# Binding ribosomal protein bS1 with a minibinder

The target is small ribosomal subunit protein bS1 from Pseudomonadota.

Target sequence, possibly a single domain: MINDLREGQIVDGVVKRIKRYGAFIDLGGLDGLLHITNMSYKRLKHPGEAVKVGDVVRVQILQIDNEFHRLWLGMKQLECDPWERASSRYPIGGKVRGVVTGVTKYGAFVELESGIEGLAHVADMNWSKHFADLSEIVSNFQEVAVVVLQVDTDKRRIRLALCSDG

Starting binder sequence: GEEEDEELIDLIARLDYQFNRYRDGGDGDDDDDDDDDLRFMFLQDEEFMSSFREAESYFSNPDFSEKFPEAKKDFDYFYAFLFPNR

The two are predicted to dock like this:
């Protein structure tokens, strides 16, 4: 049966059910919710990318909500936060390589490492205004060189400029 | 100014990317129950909602809507999805 659980406690549980927003974890007679944003510092498309039904997972109790009979759980809190060292690893003006993870009409997202993506604005490219969209220049999964323009670790945002290999 | 313009476009780019990334993760089933699960996911995503509220704040000034009508259209789409009228 349930012992006195406390916020911050690390426990093992079994993945009971997976939903779009997270996974329900059986902690020995009490279920907790592992929300998708607490599974990994990497942005997941679906909780099934990180866990599957029947897995034994190690989780931290983030919050005990007695009003709604809910335990909020996290897995990523047991990992090193990649943003803790982002400013030293990605100094402004530095050139780094990354992989394009998304191309939108506003810019290209580039993964610099697991859990850190930056945005290269279309406006920062200063290219011909006749480009129909950014996909004429870069494509998903392309390795690119970028320059770090701005790092905001509190908001977990990095602004980049694509290098024209000049 | 120009710094605020760039910040707003940055916010909309991030919202657009995150919104479509999660919708593309579905199997294409158009069931309304999937949409409710997706709403719960976004509403509990603090980074997404922080960007959403920040963008909403910019659009409280109609000058931004006039200057960036396509971004406003995208934001209104995200808003309508998150807070549907019955």
């Amino acid at each position: 049966m349930i012992n006195d659980l406390r916020e911050g406690q690390i426990v093992d549980g079994v993945v009971k059910r997976i939903k779009r927003y997270g996974a329900f974890i059986d902690l020995g007679g009490l279920d907790g919710l592992l929300h998708i944003t607490n599974m990994s510092y990497k942005r997941l498309k679906h909780p099934g990318e990180a866990v599957k039904v029947g897995d034994v997972v190690r989780v931290q109790i983030l919050q005990i909500d007695n009003e709604f009979h809910r335990l909020w759980l996290g897995m990523k809190q047991l990992e090193c936060d990649p943003w803790e060292r982002a400013s030293s690893r990605y100094p402004i003006g530095g050139k780094v390589r990354g992989v394009v993870t998304g191309v939108t009409k506003y810019g290209a997202f580039v993964e610099l490492e697991s859990g850190i993506e930056g945005l290269a604005h279309v406006a920062d490219m200063n290219w011909s205004k006749h480009f129909a969209d950014l996909s004429e220049i870069v494509s998903n999964f392309q390795e690119v060189a970028v320059v770090v323009l701005q790092v905001d670790t509190d908001k977990r945002r990095i602004r980049l400029a694509l290098c024209s290999d000049g | 100014g120009e710094e605020e313009d760039e910040e707003l476009i940055d916010l909309i780019a991030r919202l657009d990317y995150q919104f479509n990334r999660y919708r593309d993760g579905g199997d294409g089933d158009d069931d309304d129950d999937d949409d409710d699960d997706l709403r719960f996911m976004f509403l509990q995503d603090e980074e997404f909602m922080s960007s959403f509220r920040e963008a909403e704040s910019y659009f409280s000034n109609p000058d931004f809507s006039e200057k960036f009508p396509e971004a406003k259209k995208d934001f209104d789409y995200f808003y309508a999805f998150l807070f549907p009228n019955r």

All structures and binding outcomes here are computational estimates, and none has been measured.

## Step 1. D16Q, D37E and M41F

In the D16Q, D37E, M41F mutant, predicted binding is greatly diminished. On binder helix 2, E37 loses the aspartate's salt bridge to target K19. F41 still lies against target Y21 and I36 but gives up a backbone hydrogen bond to H35. On helix 1, Q16 trades target Y106 for T104, while binder R14 and Y17 lose hydrogen bonds to the target backbone. No single change can be blamed, and the starting design remains the incumbent.

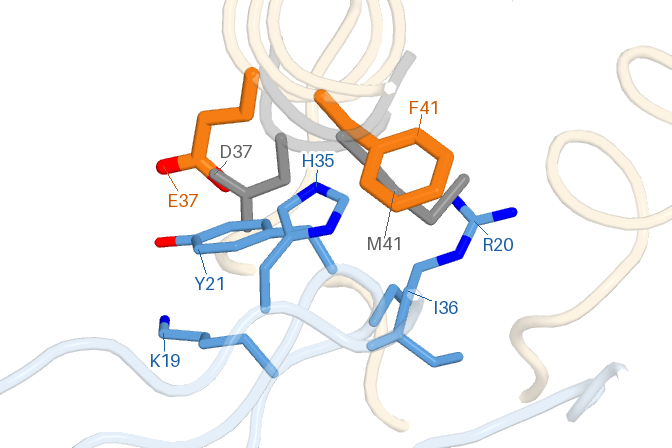
M41F and D37E near target K19, Y21, H35 and I36, with old side chains gray, new ones orange and target residues blue. Each close-up shows one of several predicted models, with close polar atoms joined by dashes; some don't hold up in repeat predictions, and the text doesn't count them.

## Step 2. E6S, I9L and E54L

Once E6S, I9L and E54L are introduced, the binder is predicted to hold the target more loosely. L9 on helix 1 makes fuller contact with target Y106 and H121. However, S6 loses a salt bridge to target R159, and L54 on helix 3 loses those to target K155 and R157. Withdrawing acids from this basic surface may cost more than the packing returns. The incumbent stands.

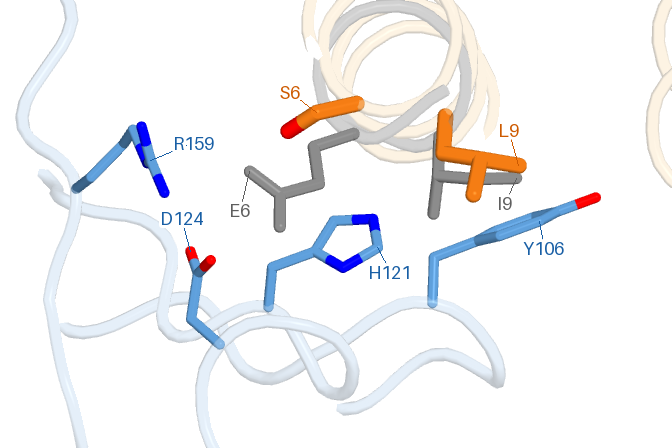
E6S and I9L with target Y106, H121, D124 and R159.

## Step 3. R14Y

After R14Y, the binder is expected to bind more tightly. The helix 1 arginine rests on target F109 and L119 and hydrogen-bonds to the I158 backbone, but brings its positive charge close to target R157. Tyrosine keeps the F109 contact and hydrogen-bonds to target R43. The gain plausibly comes from relieving repulsion while still covering a hydrophobic patch. This variant becomes the incumbent.

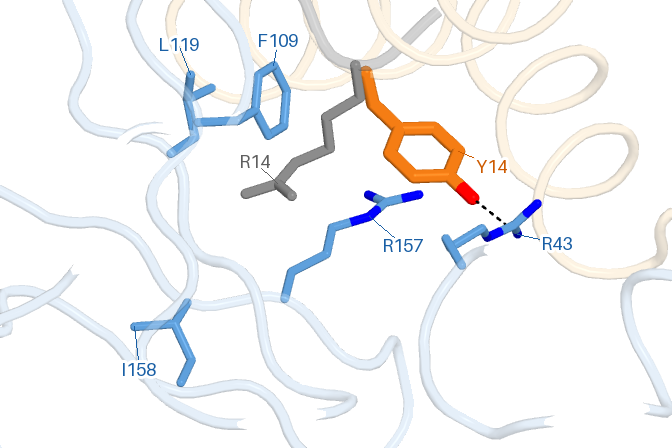
R14Y with target R43, F109, L119, R157 and I158.

## Step 4. D10T, I12M and M41L

Predicted affinity for the D10T, I12M, M41L variant goes up. On helix 1, T10 stays against target L119 without the aspartate's salt bridge to R159, and M12 inherits the contact with target Y106. On helix 2, L41 preserves the packing with target Y21 and I36 and the backbone hydrogen bond to H35. Binder Y14 gains contact with target R157, although salt bridges elsewhere disappear. The contacts do not clearly explain the gain. All three changes are carried forward.

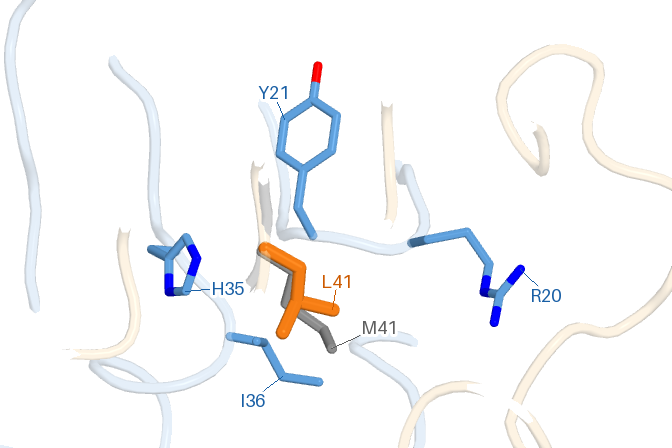
M41L with target R20, Y21, H35 and I36.

## Step 5. A13L, D45N and E70D

In the A13L, D45N, E70D mutant, computed binding is sharply diminished. A13 on helix 1 sits against target Y106, F109 and L119, and leucine additionally reaches T104 and G107. Its binder neighbors Y14 and Y17 lose packing with target R157 and E117, respectively, suggesting that the bulk wedges the helix out of position. Loop residue N45 still meets target T37, and D70 on helix 5 remains marginal, though neither can be cleared of blame. The incumbent is retained.

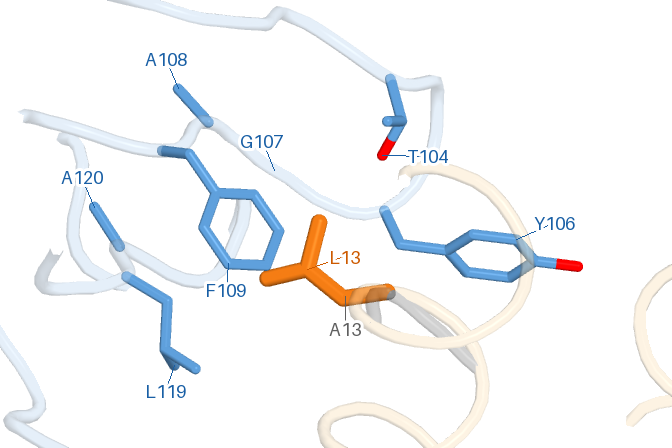
A13L with target T104, Y106, G107, F109 and L119.

## Step 6. I9L, R21Y and D32E

Once I9L, R21Y and D32E are made, the modelled binder holds the target about as before. On helix 1, L9 covers target Y106 and H121 as isoleucine does. Binder Y21 loses the arginine's salt bridge to target E117, but removes a like charge beside target R43 and adds packing with L44, effects that may cancel. Loop residue E32 has no lasting partner. None of the changes is kept.

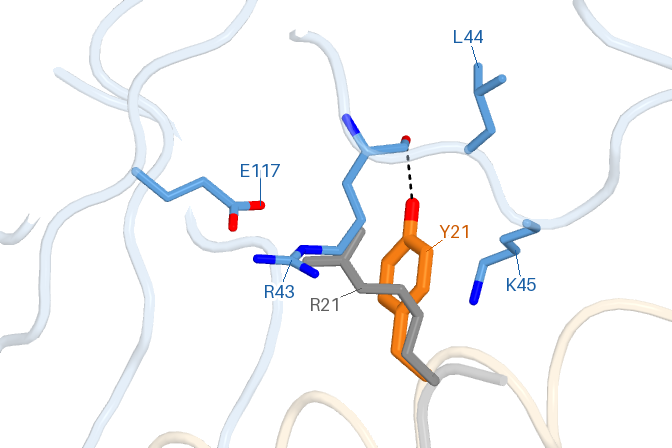
R21Y with target R43, L44, K45 and E117.

## Step 7. G25Q, D33E and Q44N

After G25Q, D33E and Q44N, the binder is expected to bind much as before. Q25, at the end of helix 1, reaches target K45, while loop position 33 stays unengaged. On helix 2, N44 meets target H35 and W72 just as glutamine does, so the shorter amide appears sufficient. The incumbent is unchanged.

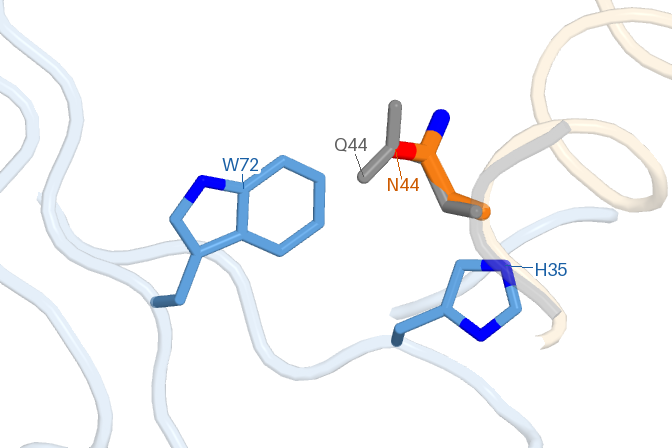
Q44N with target H35 and W72.

## Step 8. E70A

Predicted affinity for the E70A variant stays about the same. Either side chain at this helix 5 position only grazes target Y106, which probably explains why the charge is dispensable. The incumbent keeps E70.

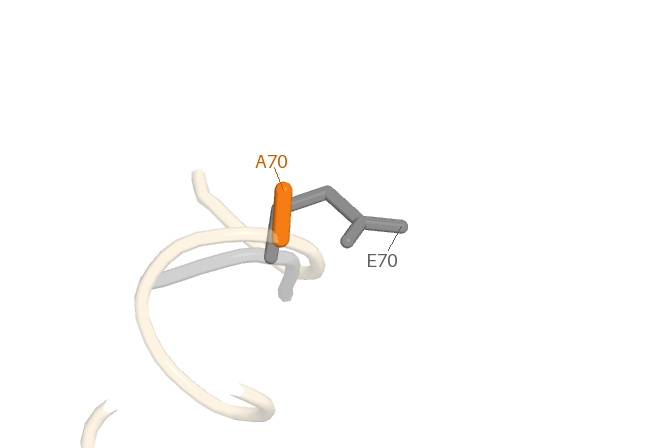
E70A, with no target residue near enough to be drawn.

## Step 9. D16H, G26W and L41W

In the D16H, G26W, L41W mutant, predicted binding is much weaker. H16 on helix 1 keeps target Y106 but loses T104, and loop residue W26 settles against target R20 and Y21. On helix 2, W41 retains the backbone hydrogen bond to target H35 but loses I36. Binder contacts with target R43 and K45 also lapse. The large rings may disturb the fit, although their effects cannot be separated. The incumbent stands.

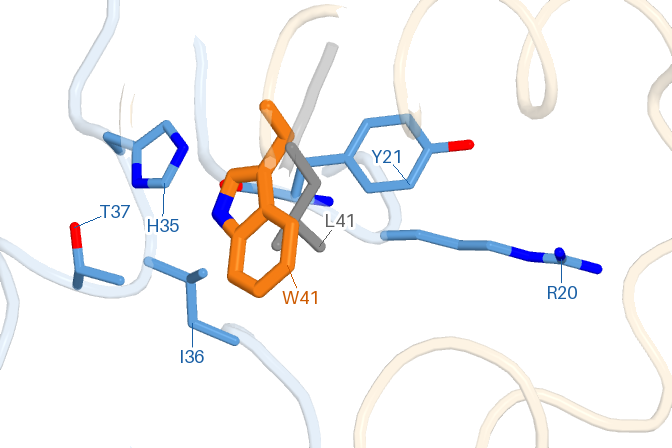
L41W with target R20, Y21, H35, I36 and T37.

## Step 10. M12R, Y22M and D45L

Once M12R, Y22M and D45L are introduced, the binder is predicted to bind far more loosely. R12 on helix 1 hydrogen-bonds to target Y106 but puts a positive charge beside K105. Further along, M22 keeps its backbone hydrogen bond to target R20 while exchanging I36 for K45. Loop residue L45 nearly parts from target T37. Repulsion and lost packing could both contribute, and the changes are discarded.

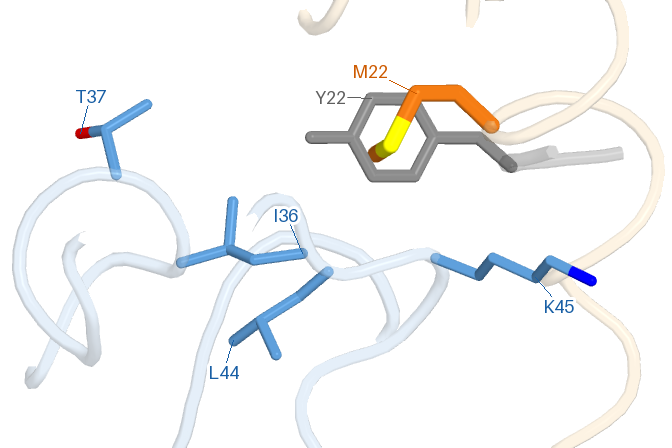
Y22M with target I36, T37, L44 and K45.

## Step 11. Q18L, R21H and Q44N

After Q18L, R21H and Q44N, the binder is expected to bind more tightly. On helix 1, L18 offers target R43 a nonpolar surface, and binder Y17 now reaches that arginine too. H21 gives up the salt bridge to target E117 but removes the like charge near R43, and its hydrogen bond moves from the target backbone at R43 to that at L44.

N44 on helix 2 keeps target H35 and W72. Since it was part of the neutral step 7, the helix 1 pair is the likelier source of the gain. All three changes enter the incumbent.

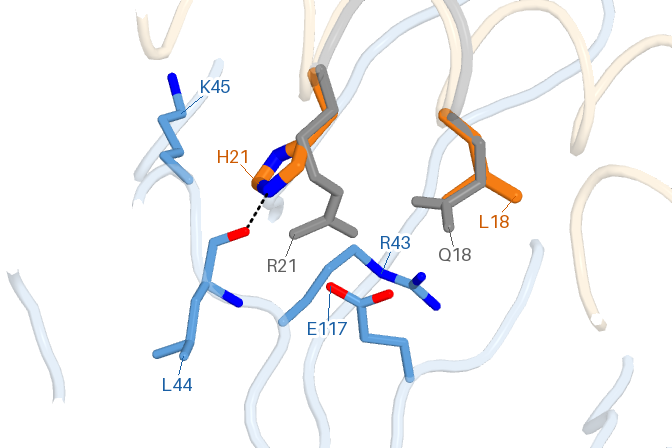
R21H and Q18L with target R43, L44, K45 and E117.

## Step 12. E6R

Predicted affinity for the E6R variant is essentially unchanged. Early in helix 1, glutamate pairs with target R159, whereas arginine pairs with target D124 while lying near R159. Both keep a backbone hydrogen bond to target H121. This site seems to offer a partner for either charge, and E6 stays.

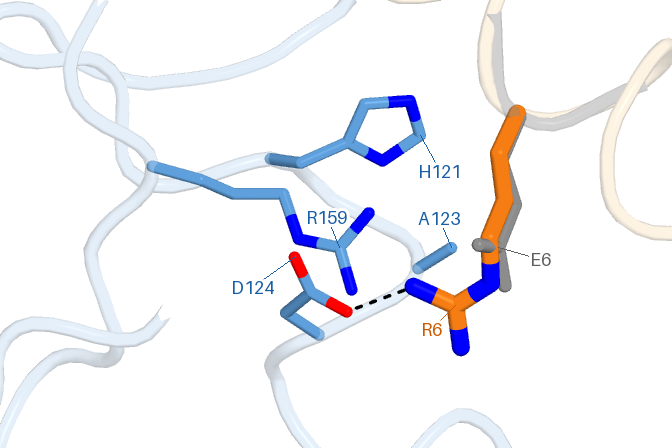
E6R with target H121, A123, D124 and R159.

## Step 13. D37S

In the D37S mutant, computed binding is preserved. Serine on helix 2 loses the salt bridge to target K19 but still rests against R20 and Y21. The ion pair apparently adds little, as is common where water competes for charges. The incumbent keeps D37.

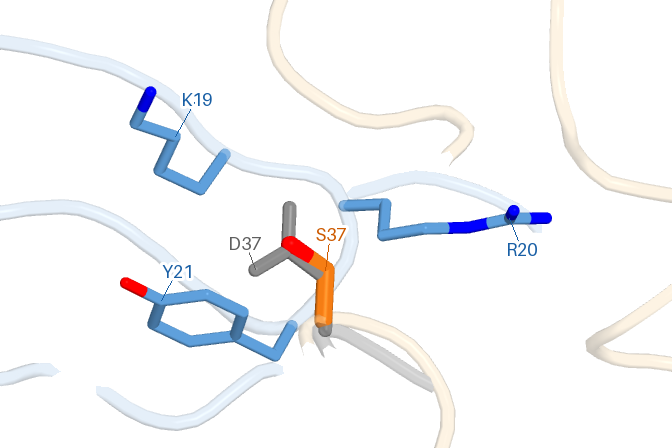
D37S with target K19, R20 and Y21.

## Step 14. E7Y, Y17L and L41H

Once E7Y, Y17L and L41H are made, the modelled binder holds the target far more loosely. On helix 1, Y7 replaces salt bridges to target K155 and R157 with a hydrogen bond to K155. L17 finds packing around target G102 and F109 but, lacking a hydroxyl, cannot reproduce the hydrogen bonds to T101 and E117. On helix 2, H41 loses target I36. Any of these losses may matter, and the incumbent is retained.

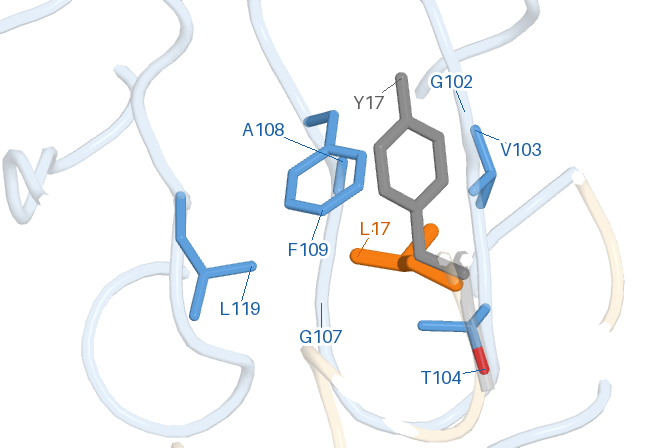
Y17L with target G102, V103, T104, A108 and F109.

## Step 15. D27E

After D27E, the binder is expected to bind as before. Neither acid at this loop position engages the target consistently, so the extra methylene has little to act on. D27 stays.

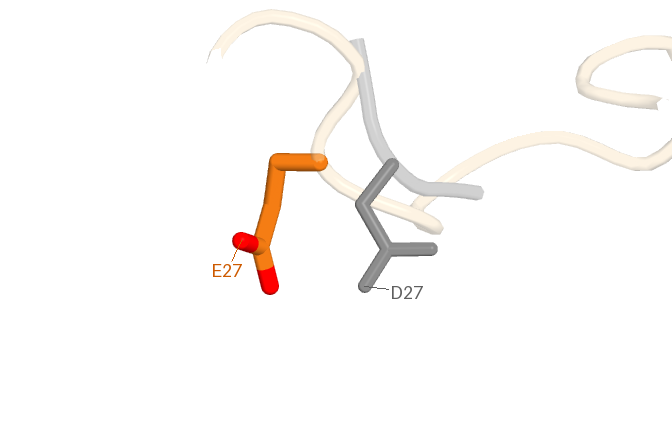
D27E, with no target residue close enough to appear.

## Step 16. D16N

Predicted affinity for the D16N variant holds about level. Asparagine on helix 1 lies against target T104 and Y106, as aspartate does. Size may matter more than charge here: the larger glutamine and histidine each touched only one of these partners, though both came with other changes. The incumbent keeps D16.

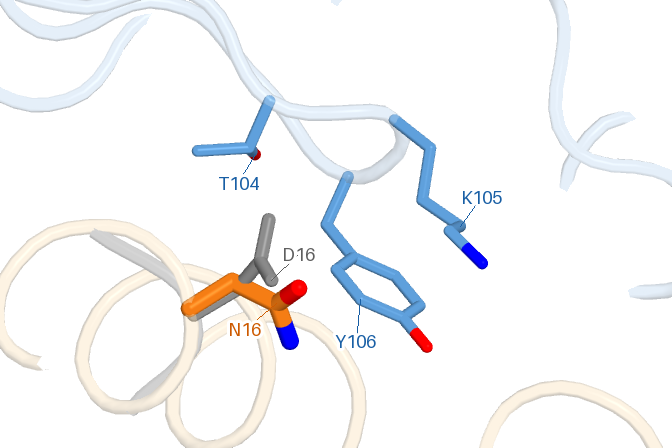
D16N with target T104, K105 and Y106.

## Step 17. E7N, D27Y and F40Y

In the E7N, D27Y, F40Y mutant, predicted binding is roughly preserved. N7 on helix 1 loses the salt bridges to target K155 and R157, while loop residue Y27 gains contact with target H46. On helix 2, Y40 keeps target Y21, L33 and W72 but loses R70. Unless a gain masks their loss, the E7 bridges count for little, which points toward binder positions 17 and 41 in step 14. The incumbent is unchanged.

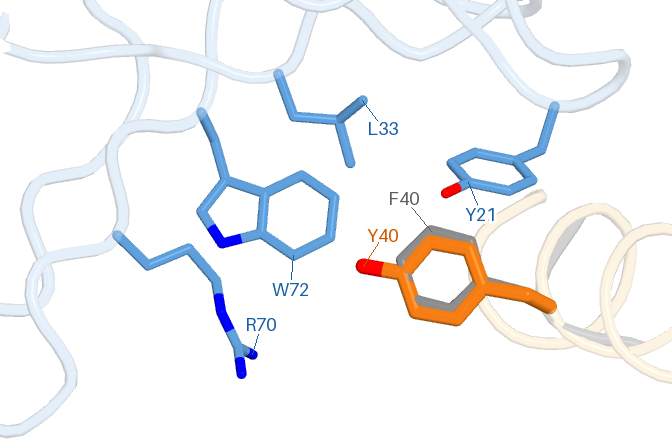
F40Y with target Y21, L33, R70 and W72.

## What the target wants from a binder

The best design is the incumbent from step 11, which carries D10T, I12M, R14Y, Q18L, R21H, M41L and Q44N. It is predicted to bind far better than the starting design, and its interface is modelled with confidence.

Final binder sequence: GEEEDEELITLMAYLDYLFNHYRDGGDGDDDDDDDDDLRFLFLNDEEFMSSFREAESYFSNPDFSEKFPEAKKDFDYFYAFLFPNR

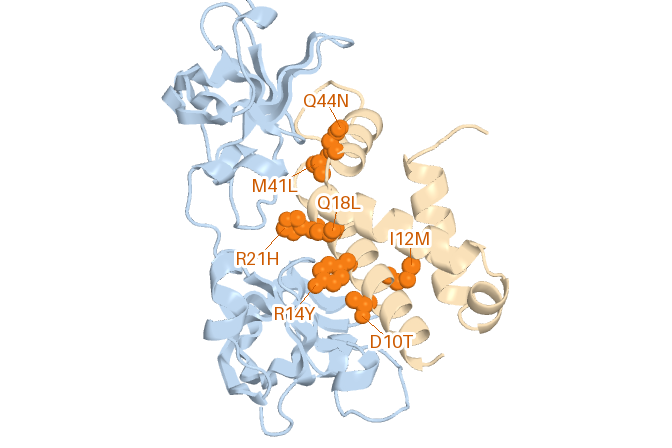
The final complex, with the target pale blue, the binder pale orange and side chains that differ from the start as orange spheres.

The predictions favor a helix 1 that lies closely over target Y106, F109 and L119, with a small residue at binder position 13 and tyrosines at 14 and 17. Y14 is the only gain traced to a single change, while Y17 combines packing with hydrogen bonds to target T101 and E117. Binder T10 and M12 flank this patch, and position 16 accepts aspartate or asparagine. Opposite target R43 to K45, leucine at 18 and histidine at 21 are favored together.

On helix 2, the predictions favor an aromatic ring at 40 against target Y21, L33 and W72, leucine at 41 against target Y21, H35 and I36, and an amide of either length at 44.

They argue against arginine at binder position 14, and less directly at 12 and 21, where it likewise faces a basic target residue. Bulk at 13, rings at 41 and replacement of Y17, Y22 or D45 all accompany large predicted losses, although always alongside other changes. Acids around the rim complement the target's basic residues, but those at binder positions 6, 7 and 37 each appear replaceable. Overall, the predictions reward close fit and relief of like-charge repulsion more than any one salt bridge tested.